The target is aminoglycoside N(6')-acetyltransferase type 1.

Target sequence: MQIRATADGHDRDWLALRRAFIPELNSREHAAILRQFMAESAGFQAFVAHADDGQAMGFAEVSVRTDYVNGCEFRPALYLEGIYVDPGQRGRGVARALCEAAEGWGLEQGCREFASDVHQNDAGSLAAHAALGFEETERVVFFRRPIRQRQGA

Starting nanobody, numbered sequentially along the chain: DVQLVESGGGLVQPGGSLRLSCAYSGSIYGIVSVDWYRQAPGKERELVAGIFLRGIFGADSTNYADSVKGRFTISRDSAKNTVYLQMNSLKPEDTAVYYCNAETRFFGRYKDYWGQGTQVTVSS

Backbone model:
Amino acid sequence: MQIRATADGHDRDWLALRRAFIPELNSREHAAILRQFMAESAGFQAFVAHADDGQAMGFAEVSVRTDYVNGCEFRPALYLEGIYVDPGQRGRGVARALCEAAEGWGLEQGCREFASDVHQNDAGSLAAHAALGFEETERVVFFRRPIRQRQGA
Amino acid sequence: DVQLVESGGGLVQPGGSLRLSCAYSGSIYGIVSVDWYRQAPGKERELVAGIFLRGIFGADSTNYADSVKGRFTISRDSAKNTVYLQMNSLKPEDTAVYYCNAETRFFGRYKDYWGQGTQVTVSS
Repeated sequence: MQIRATADGHDRDWLALRRAFIPELNSREHAAILRQFMAESAGFQAFVAHADDGQAMGFAEVSVRTDYVNGCEFRPALYLEGIYVDPGQRGRGVARALCEAAEGWGLEQGCREFASDVHQNDAGSLAAHAALGFEETERVVFFRRPIRQRQGA
Repeated sequence: DVQLVESGGGLVQPGGSLRLSCAYSGSIYGIVSVDWYRQAPGKERELVAGIFLRGIFGADSTNYADSVKGRFTISRDSAKNTVYLQMNSLKPEDTAVYYCNAETRFFGRYKDYWGQGTQVTVSS
């Protein structure tokens, strides 16, 4: 298994894996989303795992977060934006290898922590994060209130 | 923007069944969950069931309120961009307006979209 870095939004294997991940979107829509990720981050990197025969097995997408990140003590932080492993490739250490490659890149970017978030009701993703060695740090509640529009102003 | 259209509400007898549908459209990239909420008169809106379309590794996962476990089933048909709530063994307590919610995530930024709601009435 080899892990390959890419930031090319038209990368064939990366887009094919994204289409398996989110089949509702076509390749053009996926490429547009990836372009937006790259434009809005201080750093962005994807990693694609390949079998020895060259078959694409999964990907991870990470960013560098320079602002506050819940549960982190240091800035910048490496942030897991998405991770996917083809169903037939699960249980073979693919996700762990992707995270390790991402951590190596994060160190080069000056990151000391690797962070992520999960909806508190998503038990599957909670369990998977624990299996990857992430620790739960905090649960948060968000509040908002609309600002009233001034009449005639 | 994401548009949500609910359907399938109505009047049923206790013990009956309904299937609610939530069709989503528009800028659907980034949808990470589609959930059903309900709100009975004079009560707070509460989560009924959720499906997380983009869980870690790409596997769907589901969650249910304790009051509906074993009676309600959430599922999706990605070819139709639709999430279903199958409601079996309905009780008068299930009477509420049911809302579909889609949550998008893009670069750590979350945004909610809501449907208009569909009435479910279980008459005793």

All structures and binding outcomes described here are computed predictions, not experimental measurements.

The first round swaps the nanobody's Phe52 to Met and Arg105 to Leu, and the result is inferior to the starting design by the score. In that design, the initial template, Phe52 of CDR2 rests against target His119, Asn121 and Asp122, while Arg105 of CDR3 forms salt bridges with target Glu81 and Asp117. The variant cannot be placed reliably on the target. Leucine cannot pair with those acids, but the lost ring may matter too.

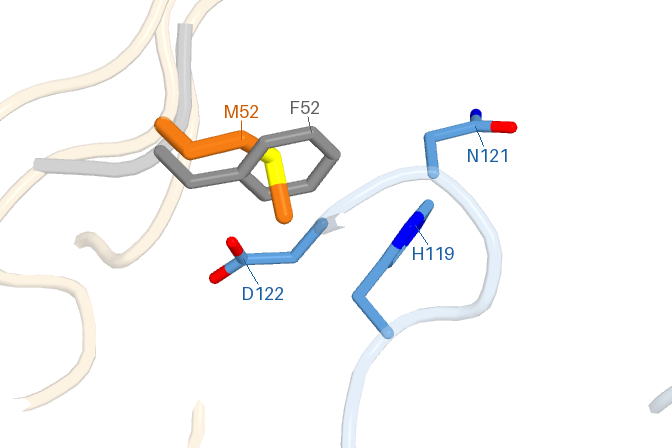
Phe52 to Met beside target His119, Asn121 and Asp122, with the old side chain gray, the new one orange and target residues blue. Throughout, dashed lines are the polar contacts of just the one model drawn; only those that persist from model to model count as bonds in the text.

The calculation disfavors the next pair, Phe52 to Leu and Ala59 to Pro. Ala59, in CDR2, only grazes target Arg90, and the variant has no dependable binding mode. An aliphatic side chain may cover the target's His119 patch less well than a flat ring, or proline may distort the loop.

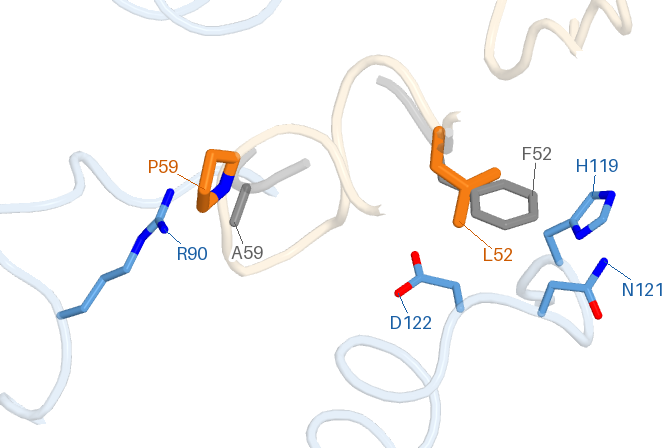
Phe52 to Leu and Ala59 to Pro, with target Arg90, His119, Asn121 and Asp122.

Round three combines Tyr29 to Gly with Phe52 to Tyr and is superior by the score, becoming the template. In CDR1, Tyr29 lies against target Leu25 and Ile33, whereas glycine merely brushes Ile22 and Leu25. Tyr52 keeps the phenylalanine's partners. The contacts do not explain the gain, though a hydroxyl may suit that polar patch and glycine may let CDR1 relax.

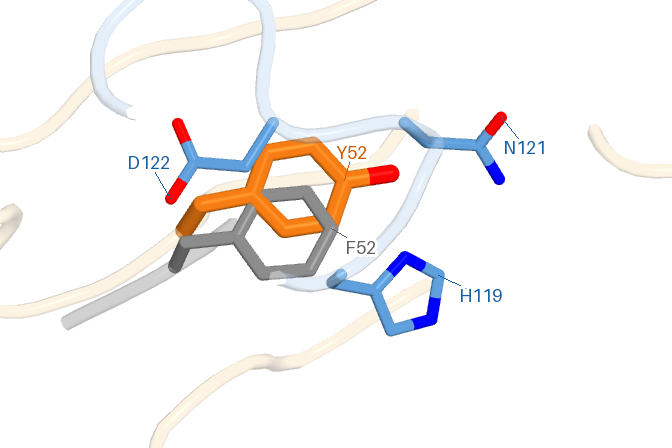
Phe52 to Tyr, with target His119, Asn121 and Asp122.

Reverting Tyr52 to Phe while swapping Arg54 to Lys is disfavored by the calculation. The ring at 52 keeps its neighbors. Arg54, in CDR2, lies along target Phe21 and Ile22 and pairs with Glu24, but lysine hardly reaches Phe21 and loses the salt bridge. Positive charge alone seems insufficient here, although the reversion may share the cost.

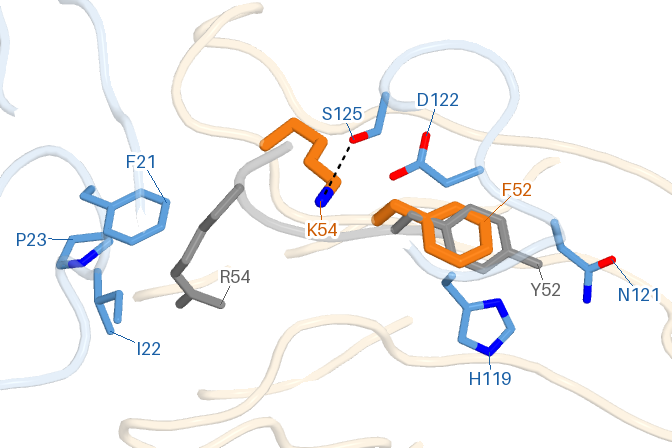
Tyr52 to Phe and Arg54 to Lys, with target Phe21, Ile22, His119, Asn121 and Asp122.

With Ser33 to Arg and Phe107 to Ser, the design is far inferior by the score. Ser33 of CDR1 sits at the edge of target His119, and Phe107 of CDR3 covers target Phe37 and Ser41. No trustworthy complex emerges. Serine is probably too small to cover that surface, and arginine may crowd position 33.

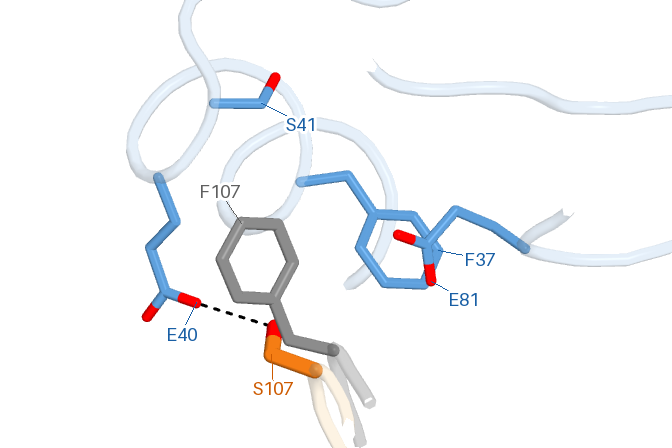
Phe107 to Ser, with target Phe37, Glu40, Ser41 and Glu81.

Round six, Gly29 to Glu with Tyr110 to Ser, is disfavored by the calculation. Tyr110 of CDR3 leans on target Asp117 and hydrogen-bonds to it, and serine may be too short to do either. Glutamate would bring a charge near the target's nonpolar Ile22 and Leu25. Both readings are tentative because the variant's placement is uncertain.

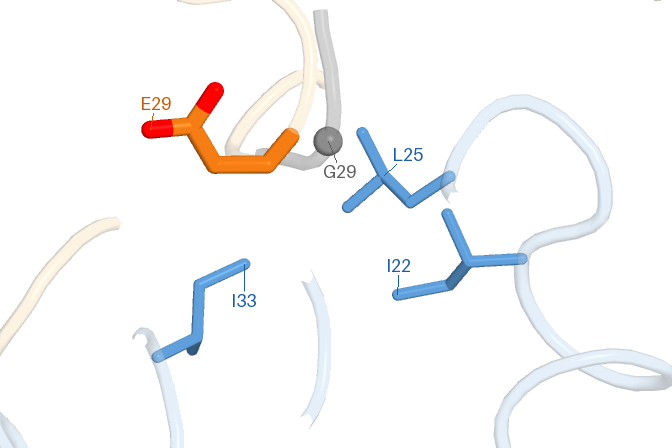
Gly29 to Glu, with target Ile22, Leu25 and Ile33.

Three swaps together, Gly58 to Met, Glu103 to Leu and Phe106 to Asn, prove inferior by the score. Leu103 in CDR3 gains packing on target His119, but Met58 in CDR2 finds no lasting partner, and Asn106 gives up the ring's hold on target Gln36 and Phe37. The nanobody's Ser61 also loses its hydrogen bond to target Asp122, and its Phe107 leaves target Ser41. These losses plausibly outweigh the new contact.

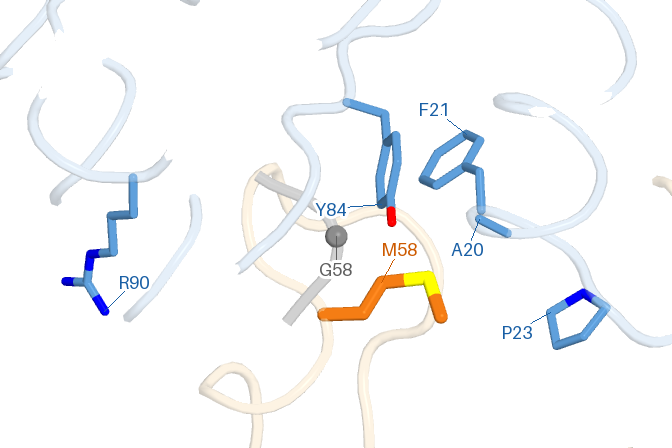
Gly58 to Met, with target Phe21, Tyr84 and Arg90.

The calculation strongly disfavors Tyr52 to Leu paired with Phe57 to His. In the template, Phe57 of CDR2 packs against target Arg90, Ala95 and Ala128, with a backbone hydrogen bond to Arg90. The variant has no reliable pose. Leucine at 52 again accompanies a decline, suggesting that a ring is preferred there, while the histidine's share is unresolved.

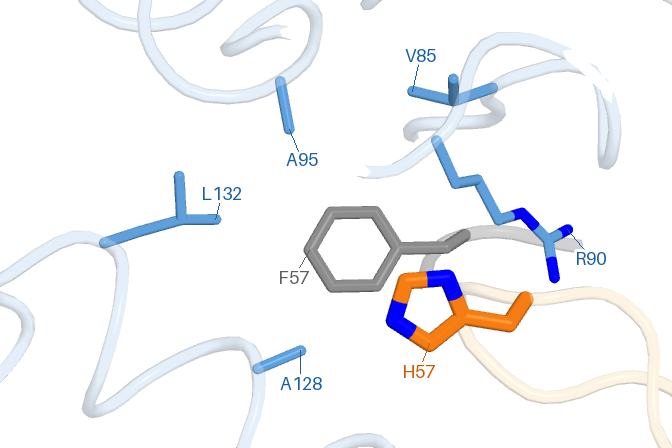
Phe57 to His, with target Val85, Arg90, Ala95, Ala128 and Leu132.

Swapping Ser33 to Ile and Arg105 to Tyr gives a design far inferior by the score. Its position on the target is unclear, but tyrosine cannot replace the arginine's salt bridges to target Glu81 and Asp117. Isoleucine, like arginine before it, may also be too bulky at 33.

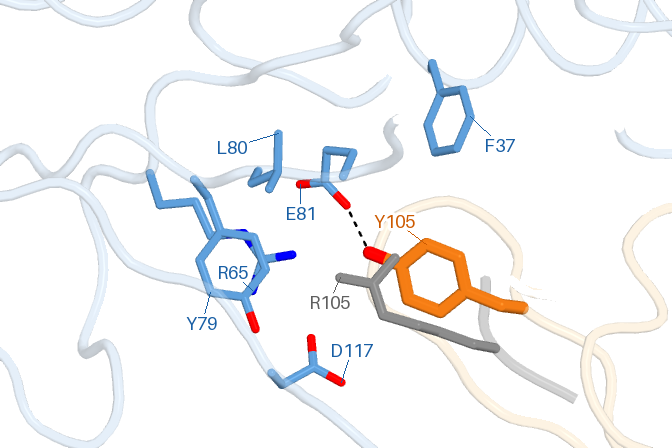
Arg105 to Tyr, with target Arg65, Glu81 and Asp117.

Round ten tests Gly29 to Thr and Tyr110 to Phe, which the calculation disfavors by a wide margin. Again no convincing complex is modelled. Phenylalanine keeps the ring but has no hydrogen-bond donor for target Asp117, and branched threonine may restrict a loop shape that glycine allows.

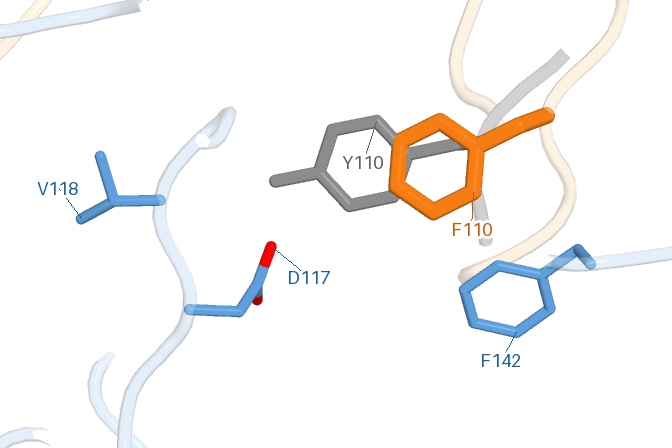
Tyr110 to Phe, with target Asp117, Val118 and Phe142.

Arg105 to Ile with Gly108 to Gln is far inferior by the score. Gly108 of CDR3 lies just within reach of target Arg65 and Glu81, where glutamine may not fit, and the variant docks with little certainty. Leucine, tyrosine and isoleucine at 105 have each accompanied a decline, so this acidic site probably wants a cation, though none was tested alone.

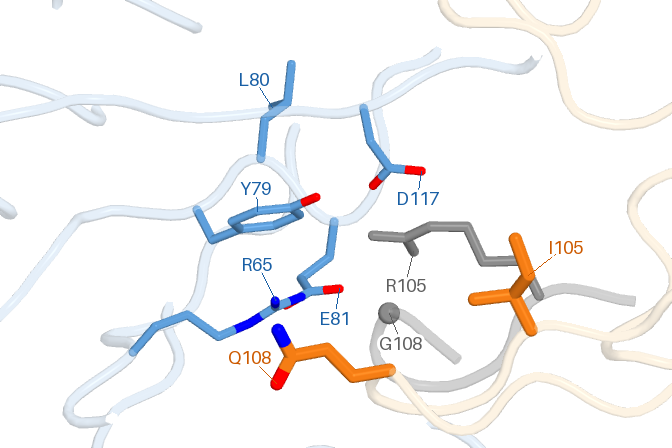
Arg105 to Ile and Gly108 to Gln, with target Arg65, Glu81 and Asp117.

Round twelve brings Gly30 to Tyr, Phe107 to Arg and Tyr110 to Lys, and the calculation strongly favors it. Where glycine had no steady partner, Tyr30 in CDR1 packs on target Ile33 and hydrogen-bonds to Gln36. Arg107 lies across target Phe37, Glu40 and Glu81 and hydrogen-bonds to Ser41 and the Glu40 backbone, despite the like charge of nearby Arg65. Lys110 only skims target Asp117 and Phe142. Meanwhile the nanobody's Arg105 trades its salt bridge with target Glu81 for closer contact with Asp117. The added contacts probably help, but no swap can be credited alone, and all three enter the template.

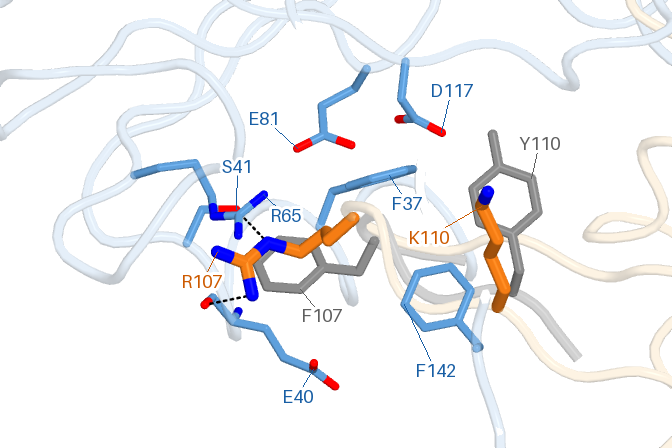
Phe107 to Arg and Tyr110 to Lys, with target Phe37, Glu40, Ser41, Arg65, Glu81, Asp117 and Phe142.

Val34 to Ile together with Phe57 to Asp is superior by the score, and both are carried forward. Position 34 in CDR1 has no steady target contact with either residue. Phe57, by now resting on target Val85 and Arg90, gives way to an aspartate that stays against Arg90 and forms a salt bridge with it. That charge pairing, which neutral histidine would lack, is the likeliest explanation, though Ile34 could act indirectly.

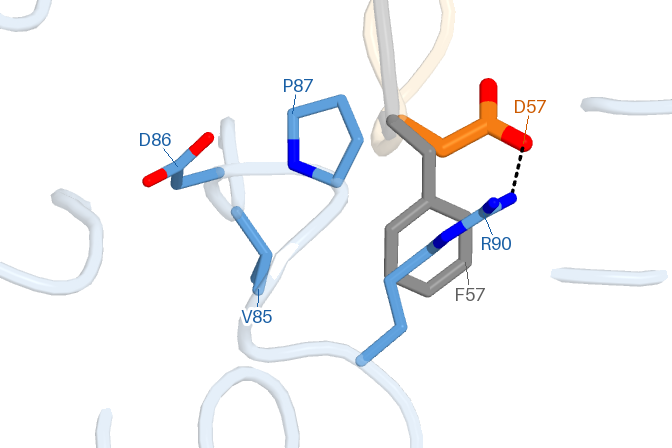
Phe57 to Asp, with target Val85, Asp86, Pro87 and Arg90.

The calculation disfavors Gly29 to Ala with Asp112 to Asn. Alanine packs on target Ile22, and position 112 in CDR3 stays off the interface. Elsewhere, the nanobody's Asn63, Phe106 and Arg107 lose contacts with target Asn121, Gln36 and Ser41, respectively. Even a methyl group at 29 may shift the fit, consistent with the glutamate and threonine rounds.

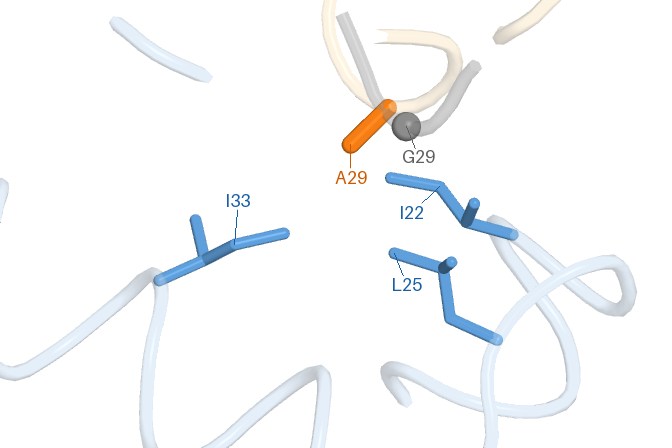
Gly29 to Ala, with target Ile22, Leu25 and Ile33.

In round fifteen, Ile28 to Pro and Tyr30 to Asp leave the design far inferior by the score. Proline in CDR1 still meets target Glu24 but loses Leu25, and Asp30 keeps neither the packing on target Ile33 nor the hydrogen bond to Gln36. Stripping this largely nonpolar patch of its cover probably explains the drop.

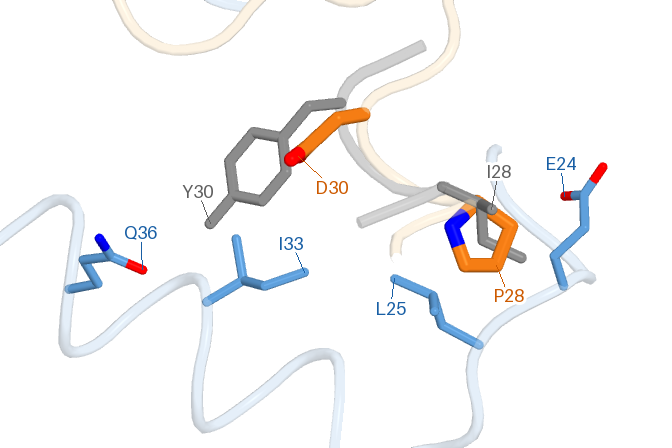
Ile28 to Pro and Tyr30 to Asp, with target Glu24, Leu25, Ile33 and Gln36.

Arg107 to Leu with Asp112 to Ser is favored by the calculation, and both join the template. Leucine gives up the arginine's hydrogen bonds but packs on target Phe37, Glu40, Ser41 and Glu81, without placing a positive charge beside Arg65. Ser112 makes no lasting contact. Since phenylalanine, arginine and leucine all cover this surface, bulk at 107 seems more important than hydrogen bonding, although Ser112 may contribute.

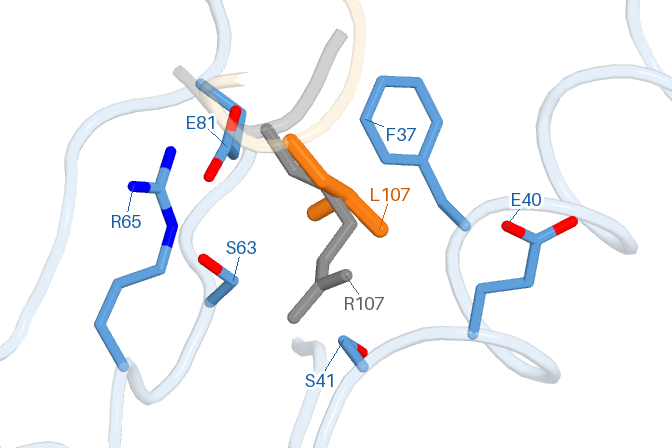
Arg107 to Leu, with target Phe37, Glu40, Ser41, Arg65 and Glu81.

This last template is the best design overall, far superior to the start by the score and with a confidently predicted interface. It carries Gly29, Tyr30, Ile34, Tyr52, Asp57, Leu107, Lys110 and Ser112.

Final sequence: DVQLVESGGGLVQPGGSLRLSCAYSGSIGYIVSIDWYRQAPGKERELVAGIYLRGIDGADSTNYADSVKGRFTISRDSAKNTVYLQMNSLKPEDTAVYYCNAETRFLGRKKSYWGQGTQVTVSS

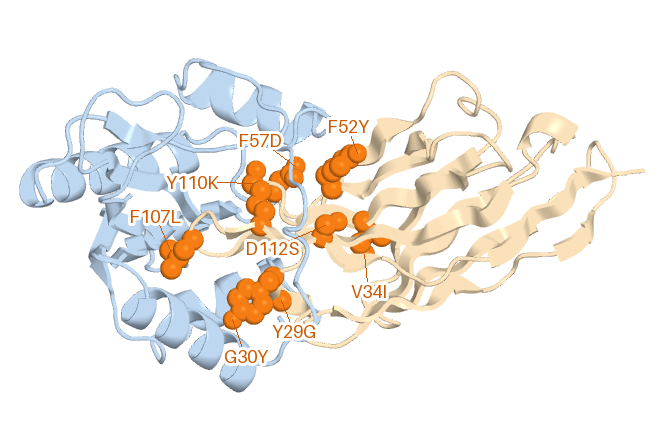
The final complex, with the target pale blue, the nanobody pale orange and side chains that differ from the start as orange spheres.

Against this target, the predictions favor complementary charges combined with well-covered nonpolar patches. In the final model, the nanobody's Arg105 and Lys110 both pair with target Asp117, its Arg54 and Arg76 with target Glu24, its Arg109 with target Glu40, and its Asp57 with target Arg90. Packing comes from Ile28 on target Leu25, Tyr30 on target Ile33, Ile56 on target Ile83, and Phe106 and Leu107 around target Phe37. Nanobody position 52 appears to want an aromatic ring, perhaps best tyrosine, against the target's His119 loop, while 29 does best as glycine.

The predictions argue against uncharged residues at 105, lysine at 54, serine or phenylalanine at 110, added bulk at 29 or 33, and small polar side chains at 30, 106 or 107. Because every round combines swaps, each of these preferences remains an inference.